The target is a DUF4214 domain-containing protein from an unclassified Caulobacter, possibly just one domain of it.

Target sequence: MTAGDRFIQSAPLKARFRDAHERRAYQRALEVARRIVDDPSLLEKGRAFLDRFVKDDPRQRRGYALWIETLRLEPEQVVRLLIADDEQGAFLRETAPVFTTISPDMARQLTSRSA

Starting antibody Fv, with heavy (H:) and light (L:) chains each numbered sequentially: VH: EVKLHQSGAELVNPGASVKISCKAPGYTFNFHMTEWVKQRPGHGLEWIGEILPGYGIKNYNEKFKDKATFTADTSSNTAYMQLSSLTSDDSAVYYCAKFQEGYWGQGTTVTVSS VL: DIELTQSPSSMYASLGERVTITCKASQDISNLLNWFQQKPGKSPKTLIYHEDILADGVPSRFSGSGSGQDYSLIISSLEFEDMGIYYCLQYDGRTQTFGGGTKLELK

Co-folded model of the target and the binder:
């Protein structure tokens, strides 16, 4: 049982969703959070994604600004915000950079566990 | 229009504490950091630190770690900074801000008398 | 801490003149830099976000440029209302830091 597994097991998680799309997005965010706890260097990959693909797009300025603020925090705090059941958590998930790749097989597995 | 409203001026004795308030609109109170900034007369701006209200997450400039304490009250959309053990070097105008939204408070003047 | 060195610390300029204020960081800050203007007795006002994005309501004569460690605020044609003190702020580091300021006065 990894540190990431323990983090997810003890965290207050979002339980109610408007539709299946939102639920699947949240499950992907949980897996991202788990991996970041196990390997905080993934936050550097997310920062690189923001710098390369997001920072110069005026249409993404609000998400970029919030993510840059968030990435100044300790890794555990970053993931706590990413999975939070509130309006800021939802916006962070909606605008999140790529931290790591989740395979279609893993995404399917995560959905089966939440059902 | 001023988006962040701060408490009024303070005249205090050395060794005392003061607590400065910063009220934000509800739609932004928990979004983005609330920053605290010091400006002594004739000096530039100095970053004291920040708080993410609602989560209680705080980040202090090491220089101010033993001087400033941040708190927040989500029910009133108000952030606070307490300054302790005041000396003449603490006499300044203090601002709250949300840098990435471009919001600044009107400033709170603290004067530490001898 | 990331240091920001502004140049010049003060200057005089004439109406209509092109003004350039520089901000040099002690390390690459990836364009994570804002510019503020402060007039006497007033709170700072945000001019520029993220190196070159103009804040709402700021006149188009203001612009930002730069990358890496070297950044500039440019006023293409100085107006009387532009007098004041200008500050840069970096937000790449855990500790955010301001430059020392540049006082701009009418010649």

Every structure and outcome here is a computed prediction, with no lab measurement behind it.

Q: Could you tell me whether H:Y55I makes the binder weaker or stronger?

A: Far weaker, by prediction, so the starting design remains the incumbent, the best so far. H:Y55 in CDR-H2 lies against target R80, L81 and A84 (unprefixed residues are always the target's) and hydrogen-bonds to D86 and, through backbone, R80. Isoleucine keeps only L81, probably because it lacks tyrosine's reach and hydroxyl.

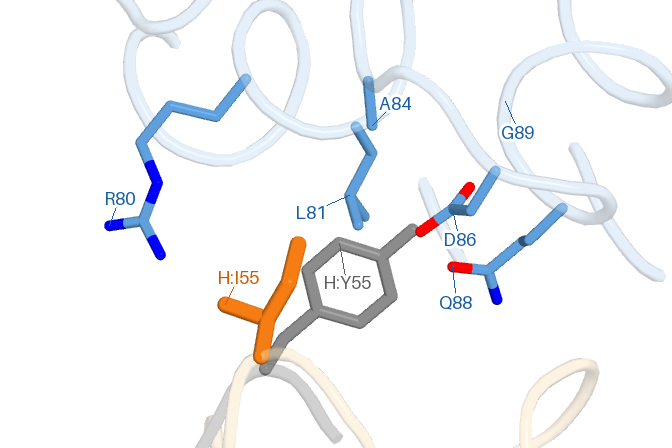
H:Y55I near R80, L81, A84 and D86, with the old side chain gray, the new one orange and target residues blue. Dashes in these pictures mark polar contacts in a single prediction; the text goes by what most predictions agree on, which may be fewer bonds.

Q: Up, down or flat: predicted binding after H:Y55L?

A: Sharply down. This mutant has no reliable pose to inspect, but leucine, like isoleucine, cannot supply tyrosine's hydrogen bond to D86.

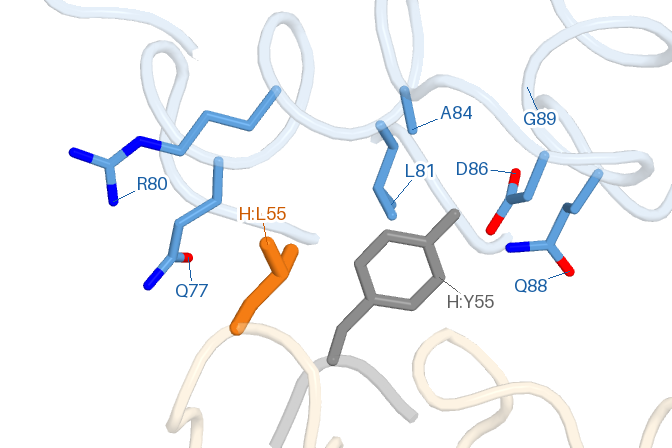
H:Y55L beside R80, L81, A84 and D86.

Q: Would you expect H:M33F + H:I57L + L:Y49W to help engage the target?

A: No, it should hinder engagement severely. In the incumbent, H:M33 rests on E69 and L73, H:I57 rests on L73 and Q77, and framework L:Y49 grazes R61. The mutant's placement is uncertain, leaving the cause unresolved.

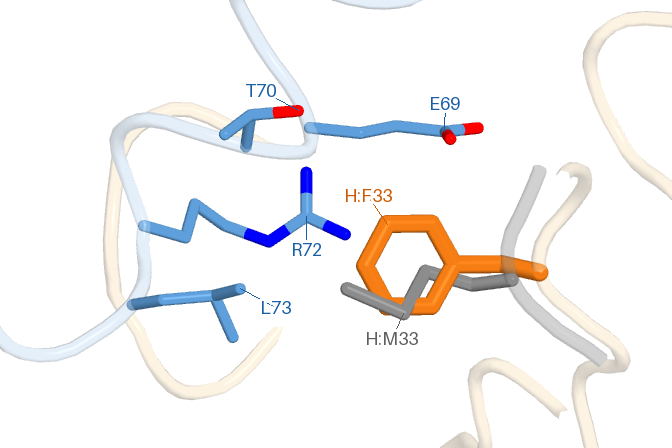
H:M33F, laid onto the earlier design's pose, with E69, R72 and L73.

Q: Does H:H32Y give a weaker or a stronger binder?

A: A weaker one is predicted. H:H32 in CDR-H1 sits against helical A65, L66 and E69, hydrogen-bonding to E69. Tyrosine keeps the packing but trades that bond for one to the R62 backbone, apparently a poor exchange.

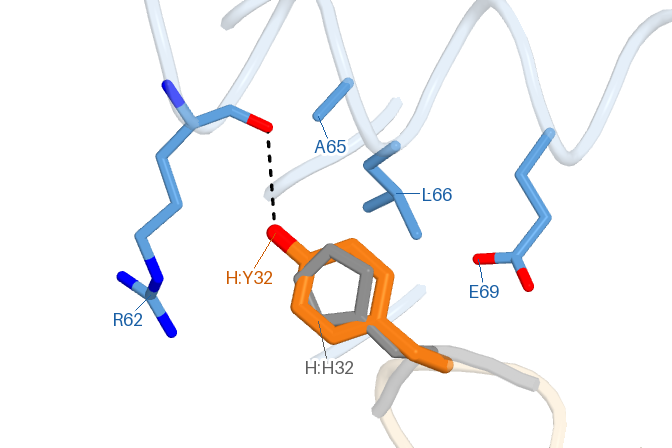
H:H32Y among R62, A65, L66 and E69.

Q: Is predicted binding up, down or flat after H:H32F + L:I53V?

A: Up, and this mutant becomes the incumbent. H:F32 gives up the E69 hydrogen bond but packs against R62 as well as A65, L66 and E69, suggesting that a nonpolar ring suits this surface. In CDR-L2, L:I53 only brushed R61, whereas L:V53 meets K55, which also gains a backbone hydrogen bond with L:H50 and a salt bridge with L:E51. Either mutation could be responsible.

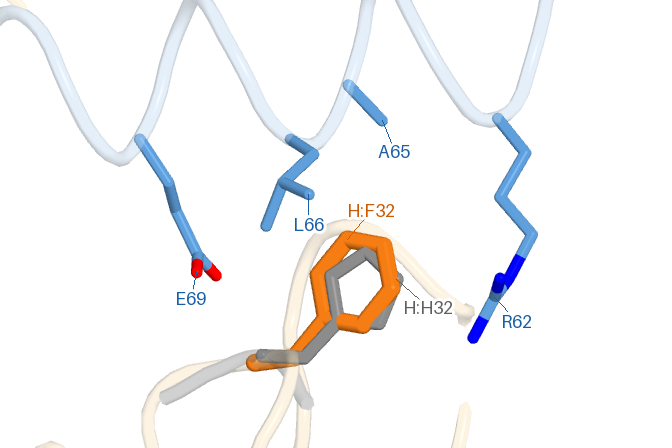
H:H32F with R62, A65, L66 and E69.

Q: Should H:F32R + L:L32A + L:D52W help engagement?

A: No, it is expected to hurt badly. H:R32 retains only L66 from the ring's contacts, and neighboring H:F31 loses E87 and F91. L:A32 drops leucine's packing on R47 and I68, barely reaching R47. L:W52 lies against V54 and K55 but forfeits aspartate's salt bridge to K55. Any of these losses could matter.

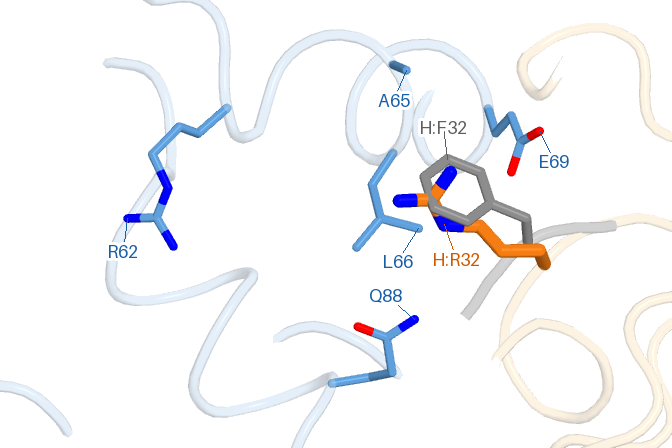
H:F32R near R62, A65, L66 and E69.

Q: I wonder, does H:F31L + L:L32E + L:R94Y weaken or strengthen the binder?

A: It weakens it greatly in the prediction. H:L31 holds Q88 but loses phenylalanine's contacts with E87 and F91. L:Y94 gives up arginine's salt bridge to E74 and its backbone hydrogen bond to R72. L:E32 pairs with R47 but leaves I68, and the new charge pair evidently cannot offset the combined losses.

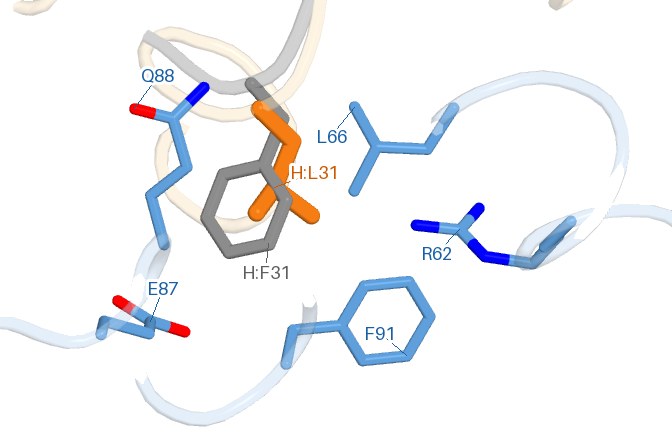
H:F31L beside E87, Q88 and F91.

Q: Up, down or flat: modelled binding after H:N30R + H:E50D + L:N31Y?

A: Down. H:N30 scarcely reached Q88, while H:R30 forms a salt bridge with E87. H:D50, though shorter than glutamate, preserves the salt bridge to R72, and L:Y31 brushes K55 where asparagine had no steady contact. These contacts do not explain the decline.

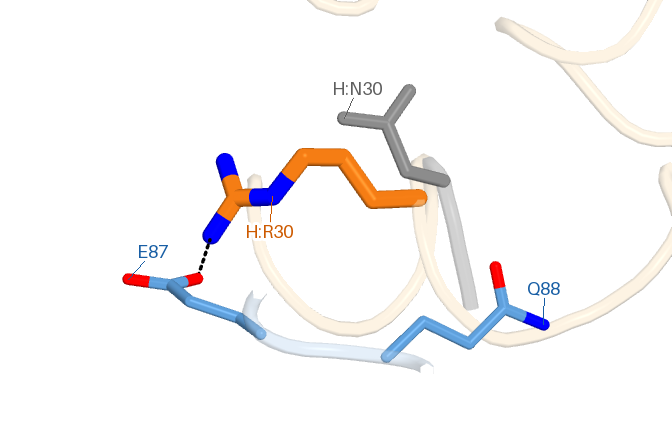
H:N30R next to E87 and Q88.

Q: Would you expect H:E50N + H:L52H + H:Q100P to aid engagement?

A: No, it should be a major hindrance, and no dependable pose emerges. The mutations remove the charge that H:E50 pairs with R72, make the side chain facing L81 more polar, and put a backbone-constraining proline where H:Q100 meets E69. Their effects cannot be separated.

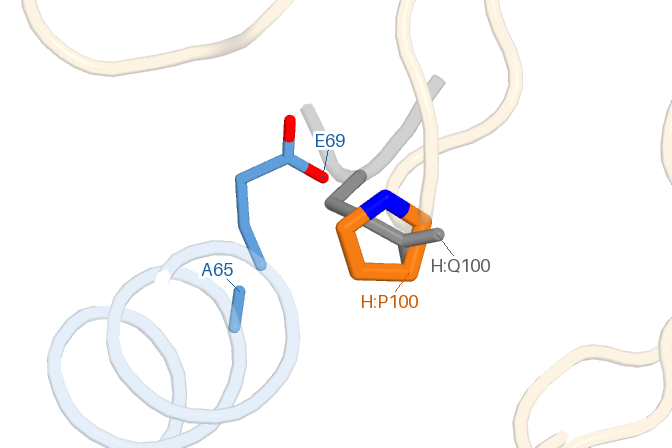
H:Q100P near A65 and E69.

Q: Could you say whether H:F31S + H:F32Y makes a weaker or a stronger binder?

A: Much weaker, as computed, with no trustworthy pose. Serine removes the ring that covered E87, Q88 and F91, while tyrosine adds a hydroxyl to the ring against the R62 to E69 stretch. Tyrosine already fared poorly there alone, but both mutations may contribute.

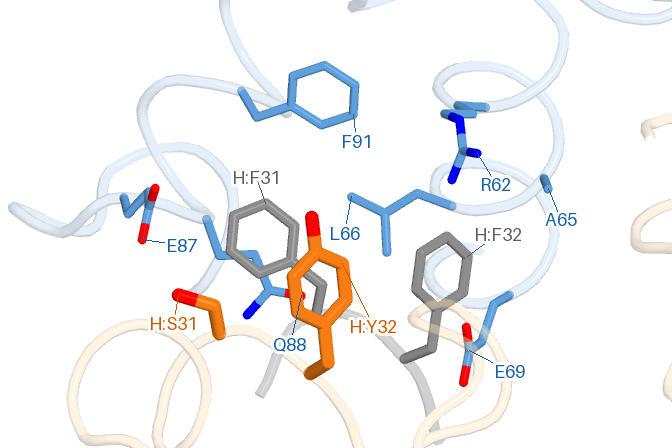
H:F31S + H:F32Y with R62, L66, E69, E87, Q88 and F91.

Q: Does predicted binding go up, down or stay flat after L:S30G + L:Y91G + L:D92Y?

A: Up, and all three mutations join the incumbent. In CDR-L3, L:Y92 packs against R47, where aspartate had no steady contact. L:G91 surrenders tyrosine's contact with I68, and L:G30 comes just within reach of D51. Elsewhere H:F31 gains L66, H:Q100 gains A65 and H:E35 bridges to R72, although L:H50 loses its hydrogen bond to Y64. Moving the bulk along the loop may let both chains settle better, but no mutation is tested alone.

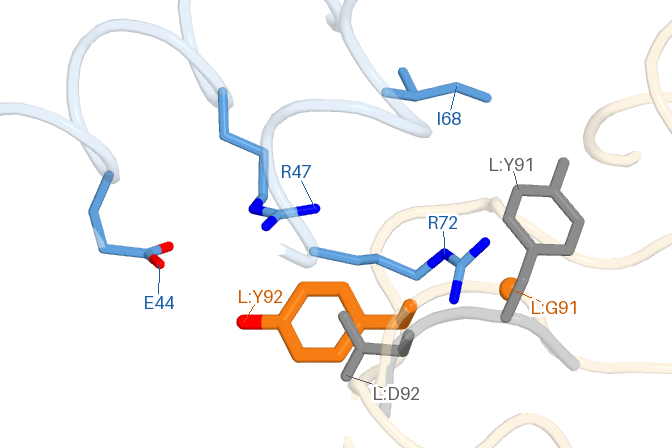
L:D92Y + L:Y91G with E44, R47, I68 and R72.

Q: Would H:G54N be expected to help engagement?

A: Yes, it should help, and it is carried forward. Glycine at this CDR-H2 position had no lasting contact, whereas asparagine hydrogen-bonds to Q88, a natural pairing of amides. H:F29 also gains packing on R62, and H:Y55 on D86.

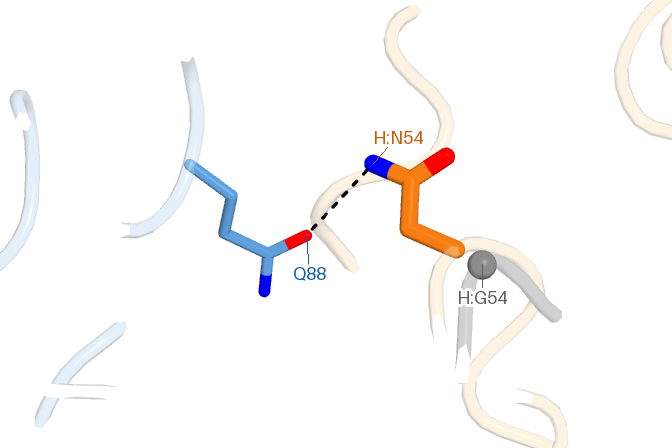
H:G54N facing Q88.

Q: And is the binder weaker or stronger with H:N54L?

A: Weaker, by prediction. Leucine is similar in size and still touches Q88, but its side chain cannot hydrogen-bond. That suggests asparagine's advantage comes from polar pairing more than from filling space.

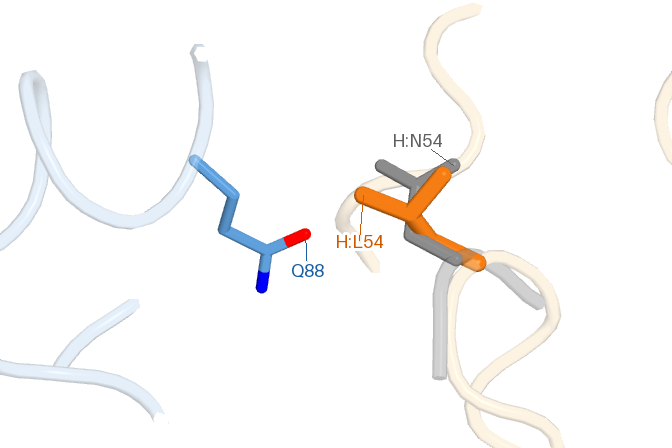
H:N54L beside Q88.

Q: Up, down or flat: computed binding after H:M33K?

A: Far down. Methionine packed against E69 and L73, with a backbone hydrogen bond to E69. Lysine loses these and brings a positive charge close to R72. The pose shifts, with H:F29 leaving R62 and H:F31 leaving L66 and E87, despite new contacts elsewhere. Repulsion and lost nonpolar packing are likely causes.

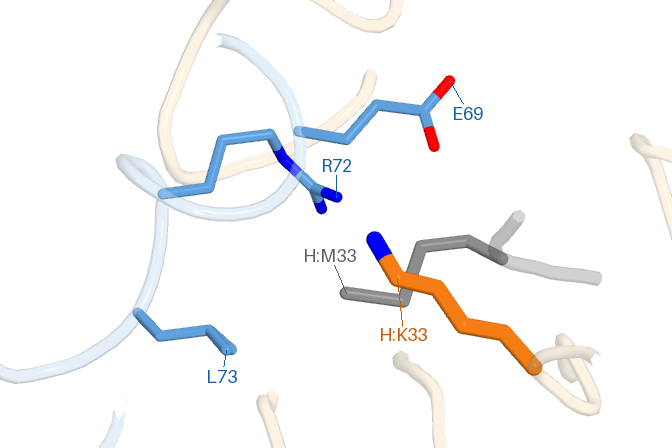
H:M33K among E69, R72 and L73.

Q: Would you expect H:Y55S + L:N31K + L:V53L to help engagement?

A: No, predicted engagement seems about unchanged, and the incumbent stays. H:S55 loses the D86 hydrogen bond and most of tyrosine's packing, and L:K31 loses asparagine's hydrogen bond to D51. However, L:L53 sits more fully against K55, and H:L52 and H:I57 close in on L81. These gains may compensate, so tyrosine is not indispensable in every setting.

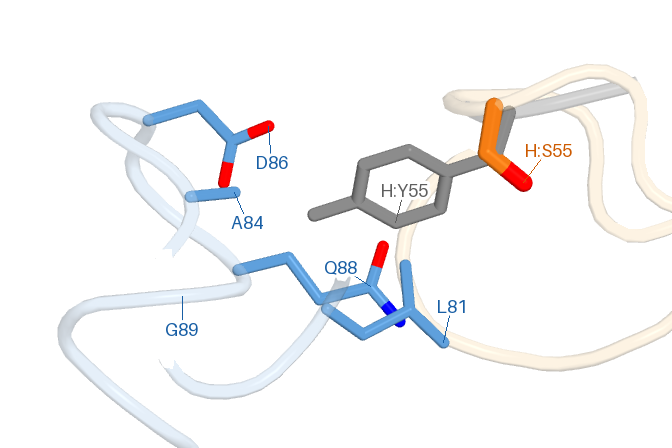
H:Y55S near L81, D86 and Q88.

Q: Might you tell me whether H:F29H weakens or strengthens the binder?

A: Neither, it is predicted to be about equivalent, and is not kept. Histidine makes no steady contact where phenylalanine leaned on R62, so that contact probably contributes little.

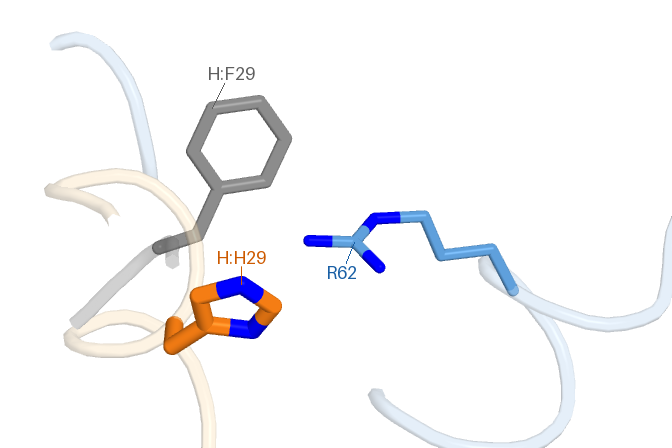
H:F29H near R62.

Q: Is modelled binding up, down or flat after H:F32M + H:E50Q + H:L52F?

A: Steeply down, with no well-defined pose. The mutations remove the ring at H:32, neutralize the partner of R72 at H:50, and add bulk where H:L52 lightly touched L73, L81 and Q88. Both mutants that neutralize H:E50 fare very poorly, which hints that its charge matters, though each carries other changes.

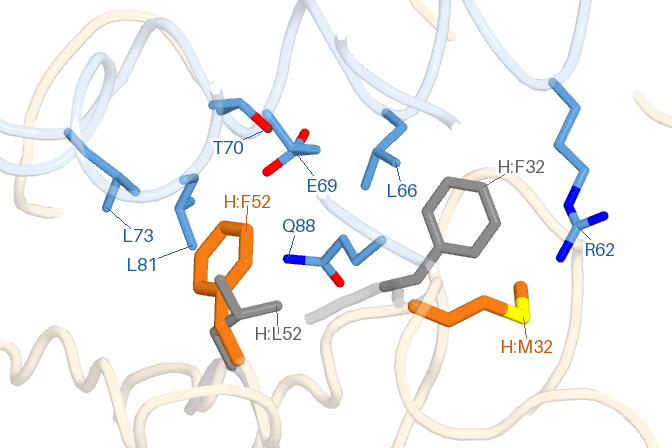
H:L52F + H:F32M with R62, L66, E69, L73, L81 and Q88.

Q: Should H:F32L + H:I57L + L:Y92Q help the binder engage?

A: No, it is predicted to hinder engagement. H:L32 keeps A65, L66 and E69 but misses R62. L:Q92 replaces ring packing on R47 with a hydrogen bond, and H:L57 adds Q77 and L81 to its L73 contact. The bonds from H:E35 to R72 and L:N31 to D51 disappear. Losing the two rings may outweigh the gains, but the blame cannot be apportioned.

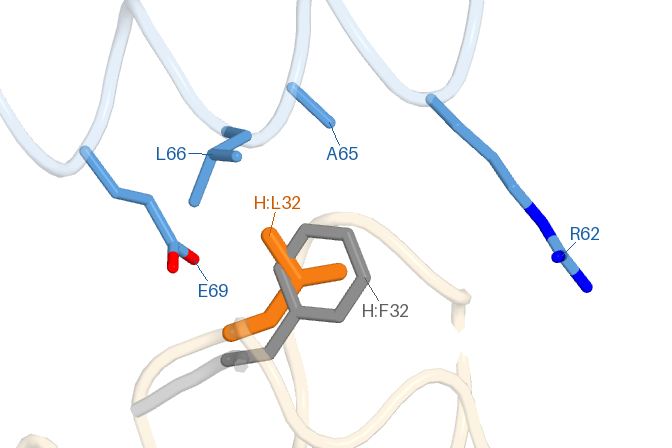
H:F32L alongside R62, A65, L66 and E69.

The best design overall carries H:H32F + H:G54N + L:S30G + L:I53V + L:Y91G + L:D92Y. It has a confidently modelled interface and is predicted to bind far better than the start.

Final sequence: VH: EVKLHQSGAELVNPGASVKISCKAPGYTFNFFMTEWVKQRPGHGLEWIGEILPNYGIKNYNEKFKDKATFTADTSSNTAYMQLSSLTSDDSAVYYCAKFQEGYWGQGTTVTVSS VL: DIELTQSPSSMYASLGERVTITCKASQDIGNLLNWFQQKPGKSPKTLIYHEDVLADGVPSRFSGSGSGQDYSLIISSLEFEDMGIYYCLQGYGRTQTFGGGTKLELK

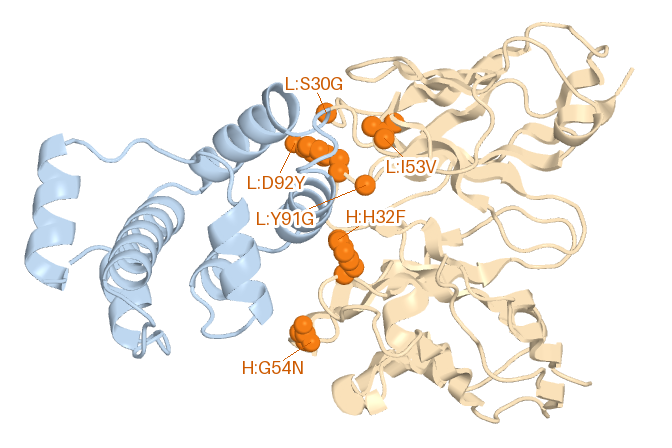
The whole final complex, with the target pale blue, the binder pale orange and side chains that differ from the start as orange spheres.

For this target, the predictions favor a nonpolar CDR-H1 core: phenylalanine at H:31 against L66, E87, Q88 and F91, phenylalanine at H:32 along the R62 to E69 helix, and methionine at H:33 against E69 and L73. In CDR-H2 they favor an acidic H:50 facing R72, a hydrogen-bonding asparagine at H:54 for Q88, and tyrosine at H:55 for L81 and D86, although serine is tolerated there alongside other mutations.

The favored light chain places L:Y92 against R47, with glycine beside it at L:91, and pairs L:E51 and L:D52 with K55 and L:R94 with E74. Evidence for these light-chain choices, and for H:31 and H:50, comes only from combined mutations. The predictions argue against lysine at H:33 near R72, tyrosine at H:32, leucine at H:54, and isoleucine or leucine at H:55, and they suggest caution about trading aromatic packing for a new salt bridge or hydrogen bond.